Substitutions in a nanobody against a Marivita rhodanese domain-containing protein

The target is a rhodanese domain-containing protein from Marivita.

Target sequence: MVSVRRSVIAAAIAAGGSVSAQSAAITENANAFKFSMNGVEMLITRSGPTCPSSCIQPMTPAAGVETLGELEVIAFLQNAVSNGTGLLIDVRMPATFSSGSVPGAVNVPVATFQPENPYRADLLSALGVSNPETSPNFAAAFSLAIFGSGPDDVSARDAIQHLLAAGYPPGKIKYYRAGASTWSALGLNIAVGQ

Starting nanobody, numbered sequentially along the chain: DVQLVESGGGSVQAGGSLRLSCAASGKTFNIFAVGWFRQAPGKEREGVAAGYSIGGRTYYADSVKGRFTVSLDNAENTVYLQMNSLKPEDTALYYCAAARSLLLPILSKDNYRYWGQGTQVTVSS

Predicted complex (target, then binder):
């Protein structure tokens, strides 16, 4: 009956195959992954809308940028933020940030990172980059942990990609994908400010 | 919340100096930017000097560059404005302001959420 259960799962998928549904991308270059378990080939696929709109898709924001869970964010706060070498950045709009955010977060709205921003050099300077318009030096730049509202919010990824395009080292950037909504849903406290 | 209280205003002759203080109290731990603004009668409030609470870079209006210096004392939760070579046109009500959000430009009054009630500076000829 174990083989029948595996076959039933695969057969149910196969029986639904007359519908025009297609496997959606899991990553940029893969819409399925497979592995073997006890001689049985297993398949991982995705269904759901094509990104970018309202997309919840497995991802990293870029090569070399670490993705954090809540305990890693707490460790970042206790070490990098507490030591004055890191910033926890909430990229949401100021009104949303003021209504509540992760304790110790500062607000840098995602629009601030846009390449078109005429004050982009001042942003990089605020992040500890020296000579941002001539020969940018990142040695004293803060380590960053960046988040938005939740896993379907692309704002933090966009901010990260803009920082990387400006030359910010990937090893100095971390991504908290789960975001403010998950932090709150897990019962972790919220700092409210105006 | 954050409360800001300015002090150190007063009357001085042209060429003199004053030092303004801004004491911050309350939830100050994630104040990202602090600034000094001034408003003369009948004029719009304008940015004078500002800085980040971290990183140490400071910014000045052209009219005060070389004369005014903003500094932060994080241990005392206090922001200072040293005003030297004062001119009659520096006469204004001076406000301290703070922000938790990095909005640019740093000298725009619209980018600050917390404000003090102001301290008067009067420069006579």
């Amino acid at each position: 009956m174990v083989s029948v259960r595996r076959s039933v799962i695969a057969a149910a998928i196969a029986a639904g195959g007359s519908v025009s549904a297609q496997s959606a991308a899991i990553t940029e270059n893969a819409n399925a992954f497979k592995f073997s378990m006890n001689g049985v080939e297993m398949l991982i696929t995705r269904s759901g809308p094509t990104c970018p709109s309202s997309c919840i898709q497995p991802m990293t924001p870029a090569a070399g940028v670490e993705t954090l869970g809540e305990l890693e964010v707490i460790a970042f706060l206790q070490n990098a933020v507490s030591n004055g070498t890191g910033l926890l950045i909430d990229v949401r709009m100021p009104a949303t940030f003021s209504s509540g955010s992760v304790p110790g977060a500062v607000n840098v709205p995602v629009a601030t990172f846009q390449p078109e921003n005429p004050y982009r050099a001042d942003l990089l300077s605020a992040l500890g980059v020296s000579n941002p318009e001539t020969s940018p030096n990142f040695a004293a730049a803060f380590s960053l942990a960046i988040f938005g509202s939740g896993p379907d919010d692309v704002s933090a990824r966009d901010a990260i990609q803009h920082l990387l395009a400006a030359g910010y080292p990937p090893g100095k950037i971390k991504y908290y994908r789960a975001g403010a909504s998950t932090w709150s849903a897990l019962g972790l406290n919220i700092a409210v400010g105006q | 919340d954050v409360q800001l209280v300015e002090s150190g205003g007063g009357s001085v002759q042209a060429g003199g100096s004053l030092r303004l203080s801004c004491a911050a109290s309350g939830k100050t731990f994630n104040i990202f930017a602090v600034g000094w603004f001034r408003q003369a009668p009948g004029k719009e409030r304008e940015g004078v000097a500002a800085g980040y609470s971290i990183g140490g870079r400071t910014y000045y209006a052209d009219s005060v560059k070389g004369r005014f210096t903003v500094s932060l004392d994080n241990a005392e939760n206090t922001v200072y404005l040293q005003m030297n070579s004062l001119k009659p046109e520096d006469t204004a009500l001076y406000y301290c302001a703070a922000a938790r959000s990095l909005l640019l430009p740093i000298l725009s009054k619209d980018n600050y959420r917390y404000w003090g009630q102001g301290t008067q500076v009067t420069v006579s000829s």

All structures and binding outcomes here come from computed models of the target and binder together, not from measurements.

1. The first mutant carried L104F in CDR3, where leucine had rested against the target's Tyr119, Asp122 and Leu123. Predicted binding was much stronger, and this became the incumbent. Phenylalanine kept those neighbours and also reached target Thr112, suggesting that the larger, flat ring filled the site better. The binder's Arg57 also gained salt bridges to target Asp122 and Glu133.

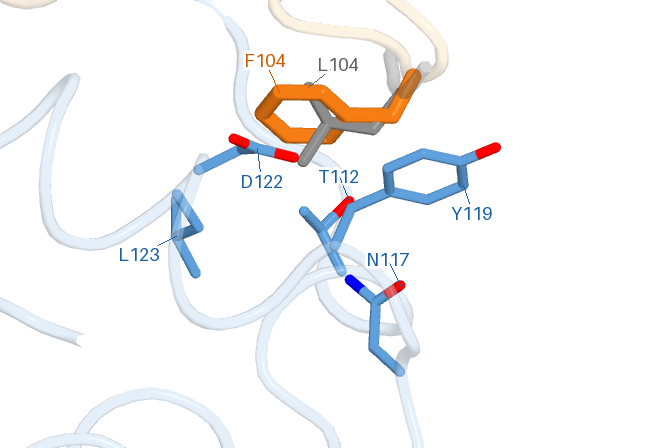
L104F beside target Thr112, Tyr119, Asp122 and Leu123, with the old side chain gray, the new one orange and target residues blue. In every panel, a dashed line is a polar contact in that particular model; the description keeps to bonds found in a majority of the models.

2. In F29L+Y52F, the CDR1 phenylalanine had touched target Gly104, and the CDR2 tyrosine had lain against target Ala126. The pair was predicted to boost binding and was carried forward. Leu29 made no lasting contact, while Phe52 stayed on Ala126, joined there by the binder's Phe32 and Ile54. Closer nonpolar packing around that alanine may explain the gain, though neither substitution was tested alone.

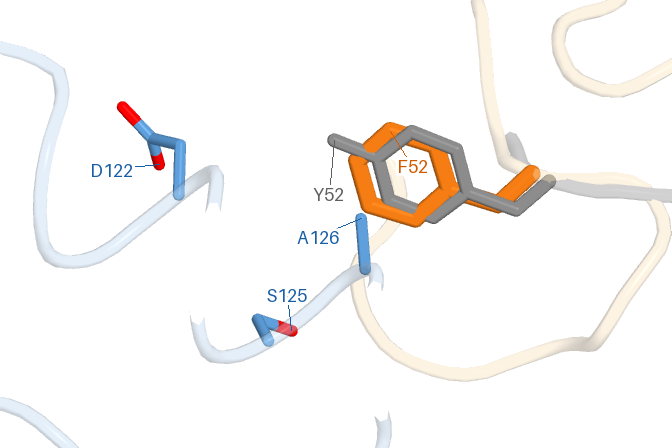
Y52F with target Asp122, Ser125 and Ala126.

3. F104S replaced the CDR3 ring that sat among target Thr112, Tyr119, Asp122 and Leu123. This was predicted to be very harmful, so the incumbent stayed. Serine held none of those contacts, and the nanobody shifted on the target. With phenylalanine ahead of leucine and serine far behind, the position appeared to need hydrophobic bulk to anchor the loop.

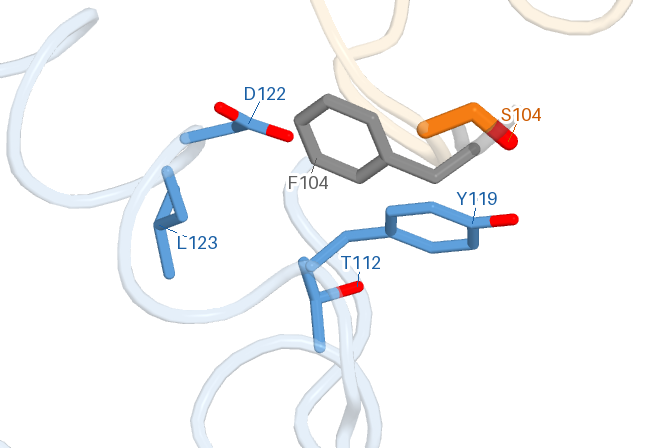
F104S with target Thr112, Tyr119, Asp122 and Leu123.

4. F32Y+P105S changed a CDR1 phenylalanine nestled against target Leu87, Val106, Val108 and Ala126, and a CDR3 proline touching target Tyr119. Predicted binding was far weaker, and the mutant was dropped. No reliable bound arrangement emerged, leaving no contacts to interpret. A hydroxyl in a greasy patch could be costly, as could losing proline's rigidity, but the two effects could not be separated.

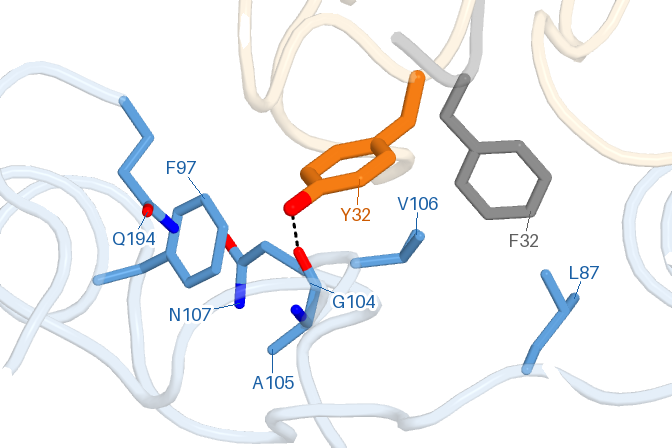
F32Y with target Leu87, Phe97, Val106 and Asn107.

5. Next came I54F+R100V. In CDR2, Ile54 had touched target Ala126 and Phe142. In CDR3, Arg100 had contacted target Phe97 and Gln194 and formed a backbone-to-backbone hydrogen bond with target Asn107. The substitutions were predicted to diminish binding sharply and were discarded. Phe54 lay against Leu87 and Phe142, but Val100 only grazed the target and lost the backbone bond. The binder's Asn30 also lost its bond to target Ala105, so weakened pairing along this edge of the target was a plausible cause.

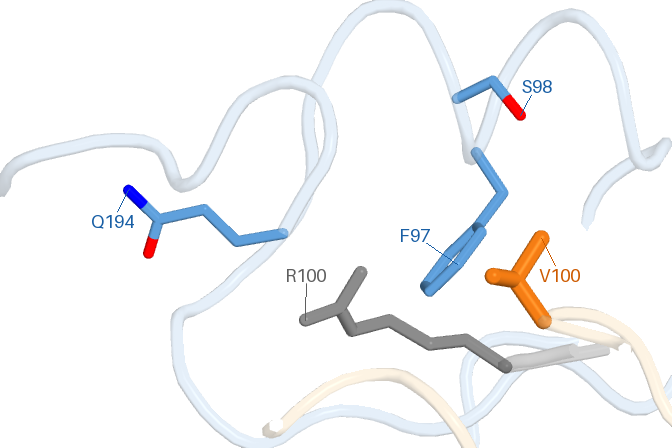
R100V with target Phe97, Ser98 and Gln194.

6. N30L+R57S altered the CDR1 asparagine that hydrogen-bonded to the backbone of target Ala105, and the CDR2 arginine that formed salt bridges with target Asp122 and Glu133. Predicted binding was much weaker, leaving the incumbent in place. Leucine, whose side chain cannot hydrogen-bond, merely brushed target Gly104. Serine bonded to target Ser125 but offered the acidic residues no charge. Either loss could have mattered.

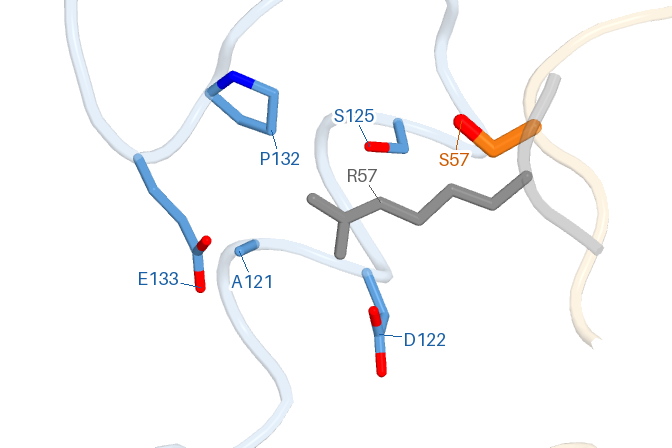
R57S with target Ala121, Asp122, Ser125, Pro132 and Glu133.

7. I54T+Y59F+A99S combined changes to CDR2's Ile54, which touched target Ala126 and Phe142, CDR2's Tyr59, which hydrogen-bonded to target Asp122, and CDR3's Ala99, which had no stable partner. The combination was predicted to be helpful and became the incumbent. Thr54 sat against target Leu87 and Phe142 and hydrogen-bonded to the Ala126 backbone. Phe59 still leaned on Asp122, and Ser99 remained uninvolved. Threonine's mix of methyl and hydroxyl may have suited that spot, although its contribution was not isolated.

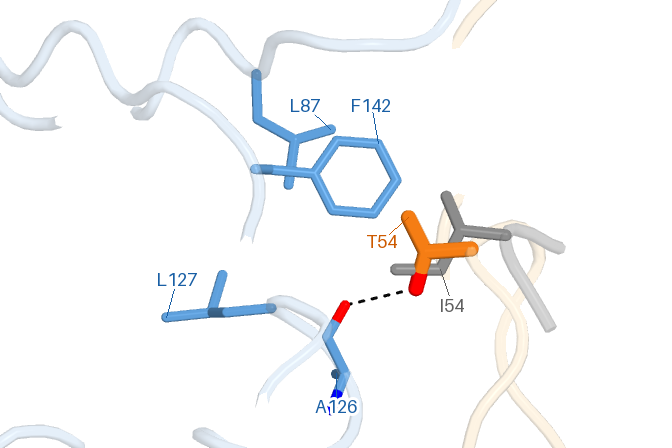
I54T with target Leu87, Ala126, Leu127 and Phe142.

8. T54S+R100D+F104Y involved the binder's threonine bonded to target Ala126, its arginine paired with target Asn107, and its phenylalanine beside target Tyr119 and Leu123. The set was predicted to be severely harmful and was rejected. The model could not place the nanobody with confidence. A missing methyl, a reversed charge and an added hydroxyl were all possible causes.

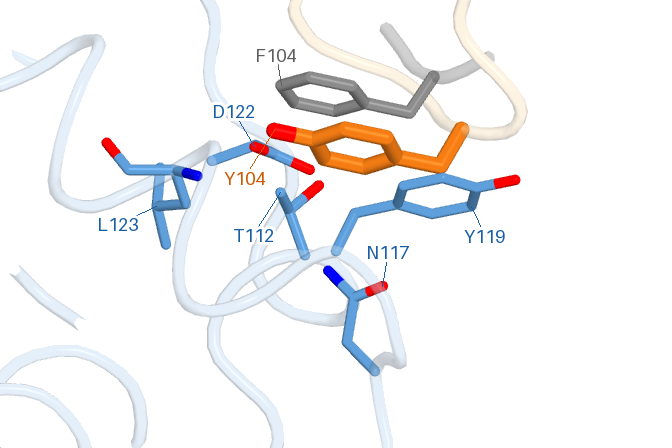
F104Y with target Thr112, Tyr119, Asp122 and Leu123.

9. Before F52W+T54D+Y114F, Phe52 had covered target Ser125 and Ala126, Thr54 had touched target Leu87, Ala126 and Phe142, and CDR3's Tyr114 had hydrogen-bonded to the backbone of target Gly193. Predicted binding was weaker, and the incumbent held. Trp52 reached target Asp122 and bonded to Ser125, while Phe114 traded its hydrogen bond for contact with target Gln194. Asp54 scarcely met Phe142 and lost the Ala126 bond. A carboxylate probably suited those nonpolar neighbours poorly, though the other changes may have contributed.

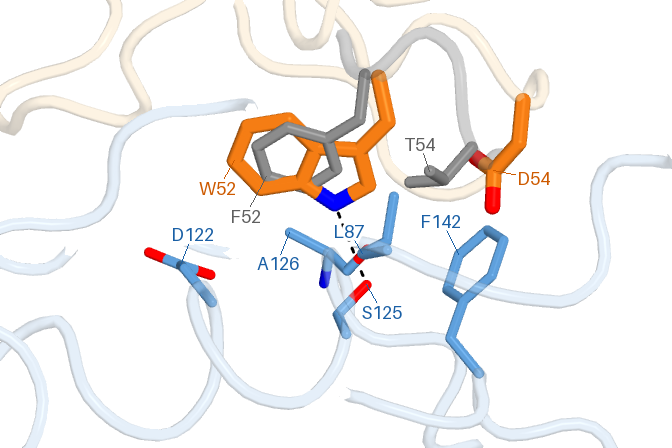
F52W and T54D with target Leu87, Asp122, Ser125, Ala126 and Phe142.

10. R100G+R113Y+Y114N lay entirely in CDR3. Arg100 had engaged target Phe97, Asn107 and Gln194, Arg113 had hydrogen-bonded to target Ser98 and Gly193, and Tyr114 had also bonded to Gly193. The changes were predicted to be harmless, but with no clear gain they were not kept. Gly100 preserved the backbone bond to Asn107, Tyr113 settled against target Pro94 and Gln194, and Asn114 hardly made contact. This suggested that the backbone at position 100 mattered more than the arginine side chain.

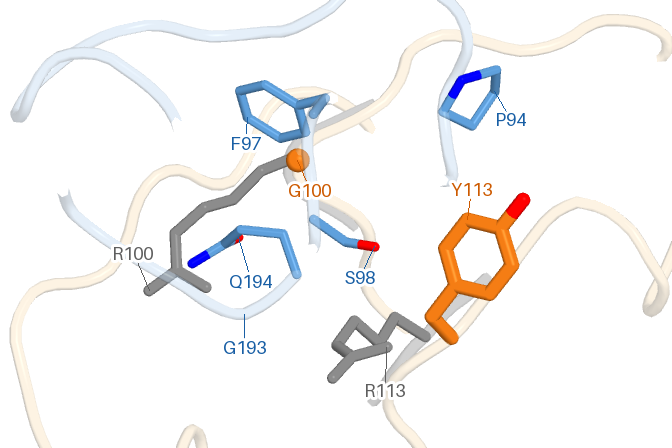
R100G and R113Y with target Pro94, Phe97, Ser98, Gly193 and Gln194.

11. R100T+L103V+R113Y changed the same arginines, along with the CDR3 leucine spanning target Pro94 and Pro109. This mutant was predicted to diminish binding and was set aside. Val103 reached only Pro109, Tyr113 skimmed Pro94, and Thr100 lost the backbone bond to target Asn107. Valine at position 100 had lost it too, whereas arginine and glycine kept it, so branching close to the backbone may disturb this pairing. Shortening Leu103 could also have played a part.

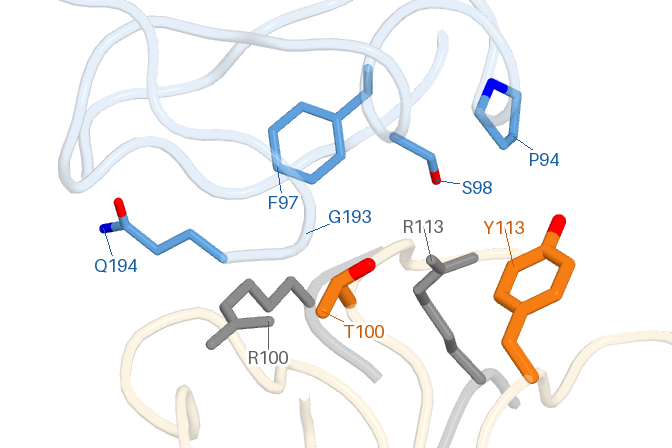
R100T and R113Y with target Pro94, Phe97, Ser98, Gly193 and Gln194.

12. In R57I+L102Y, the arginine had bridged target Asp122 and Glu133, and the CDR3 leucine had paired its backbone with target Asn107. Predicted binding was far weaker, and neither change was retained. Ile57 touched only target Ser125. Tyr102 kept the backbone bond and lay on target Val108 and Ala126, but the binder's Phe32 lost contact with both. The missing charge, as in mutant 6, or crowding by the new ring could account for the result.

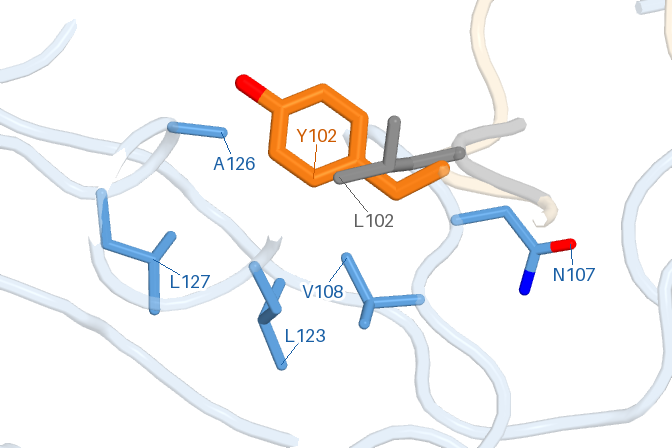
L102Y with target Asn107, Val108, Leu123, Ala126 and Leu127.

13. F32M stood alone, replacing the CDR1 ring that met target Leu87, Val106, Val108 and Ala126. Predicted binding was about the same, so the incumbent remained. Methionine kept only Val106, while the binder's Leu102 picked up Val108. An aromatic ring was apparently not essential here, perhaps because another nonpolar side chain and its neighbour could share the patch.

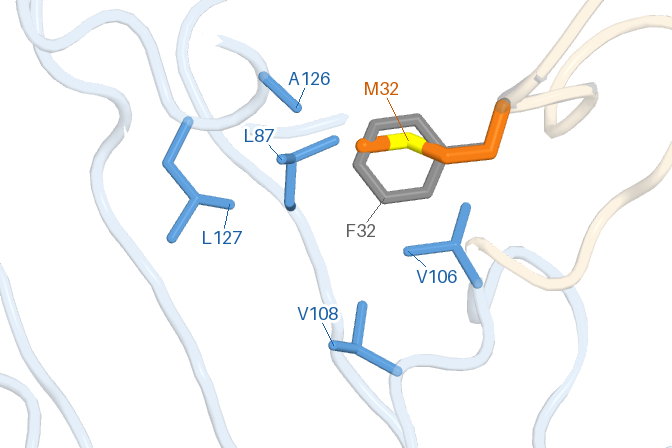
F32M with target Leu87, Val106, Val108, Ala126 and Leu127.

14. R57K+F59Y+S101T changed the arginine linked to target Asp122 and Glu133, the phenylalanine resting on Asp122, and the CDR3 serine hydrogen-bonded to target Asn107. Together they were predicted to be neutral and were not adopted. Lys57 kept the Asp122 salt bridge but not the one to Glu133. Tyr59 regained its bond to Asp122, and Thr101 held Asn107 while adding target Pro94. Preserving the charge at 57 and the hydroxyl at 101 probably sufficed.

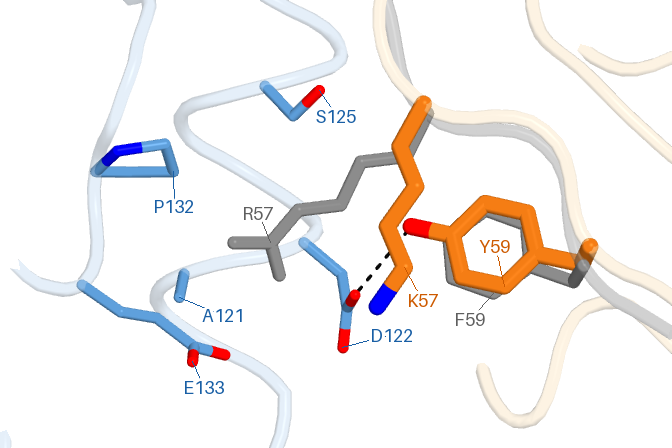
R57K and F59Y with target Ala121, Asp122, Ser125, Pro132 and Glu133.

15. F59L replaced the CDR2 ring whose only partner was target Asp122. It was predicted to be harmless, without displacing the incumbent. Leucine made just a glancing contact, and the binder's Arg57 added packing against Asp122. Since tyrosine, phenylalanine and leucine all appeared in comparable designs, this position seemed to contribute little.

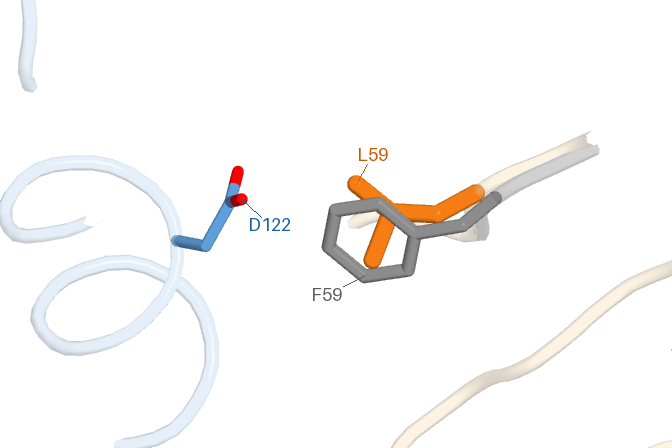
F59L with target Asp122.

The best design overall was mutant 7, carrying F29L+Y52F+I54T+Y59F+A99S+L104F. Its interface was modelled with confidence, and its predicted binding was much stronger than that of the starting nanobody.

Final sequence: DVQLVESGGGSVQAGGSLRLSCAASGKTLNIFAVGWFRQAPGKEREGVAAGFSTGGRTFYADSVKGRFTVSLDNAENTVYLQMNSLKPEDTALYYCAASRSLLFPILSKDNYRYWGQGTQVTVSS

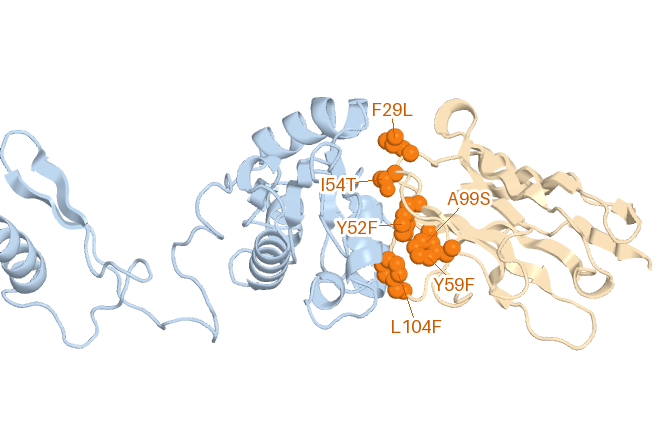
The whole final complex, with the target pale blue, the binder pale orange and side chains that differ from the start shown as orange spheres.

The predictions most clearly favored a large hydrophobic side chain at binder position 104, against target Thr112, Tyr119, Asp122 and Leu123. Phenylalanine did best, and serine is one to avoid. They also favored keeping the backbones of binder positions 100 and 102 paired with target Asn107, with serine or threonine at 101 adding a side-chain hydrogen bond.

Along the target helix bearing Asp122, Ser125 and Ala126, the better designs had phenylalanine at binder position 52, threonine at 54, and arginine or lysine at 57 to meet the acidic residues. Position 32 accepted nonpolar phenylalanine or methionine against target Val106. Positions 59, 113 and 114 appeared more forgiving.

The remaining cautions rest on combined substitutions and are less certain. The predictions disfavored mutants with an uncharged residue at binder position 57, valine, threonine or aspartate at 100, aspartate at 54, or tyrosine at 32, 102 or 104. They likewise favored leaving the binder's Asn30, Leu103 and Pro105 in place, facing target Ala105, Pro94 and Tyr119 respectively.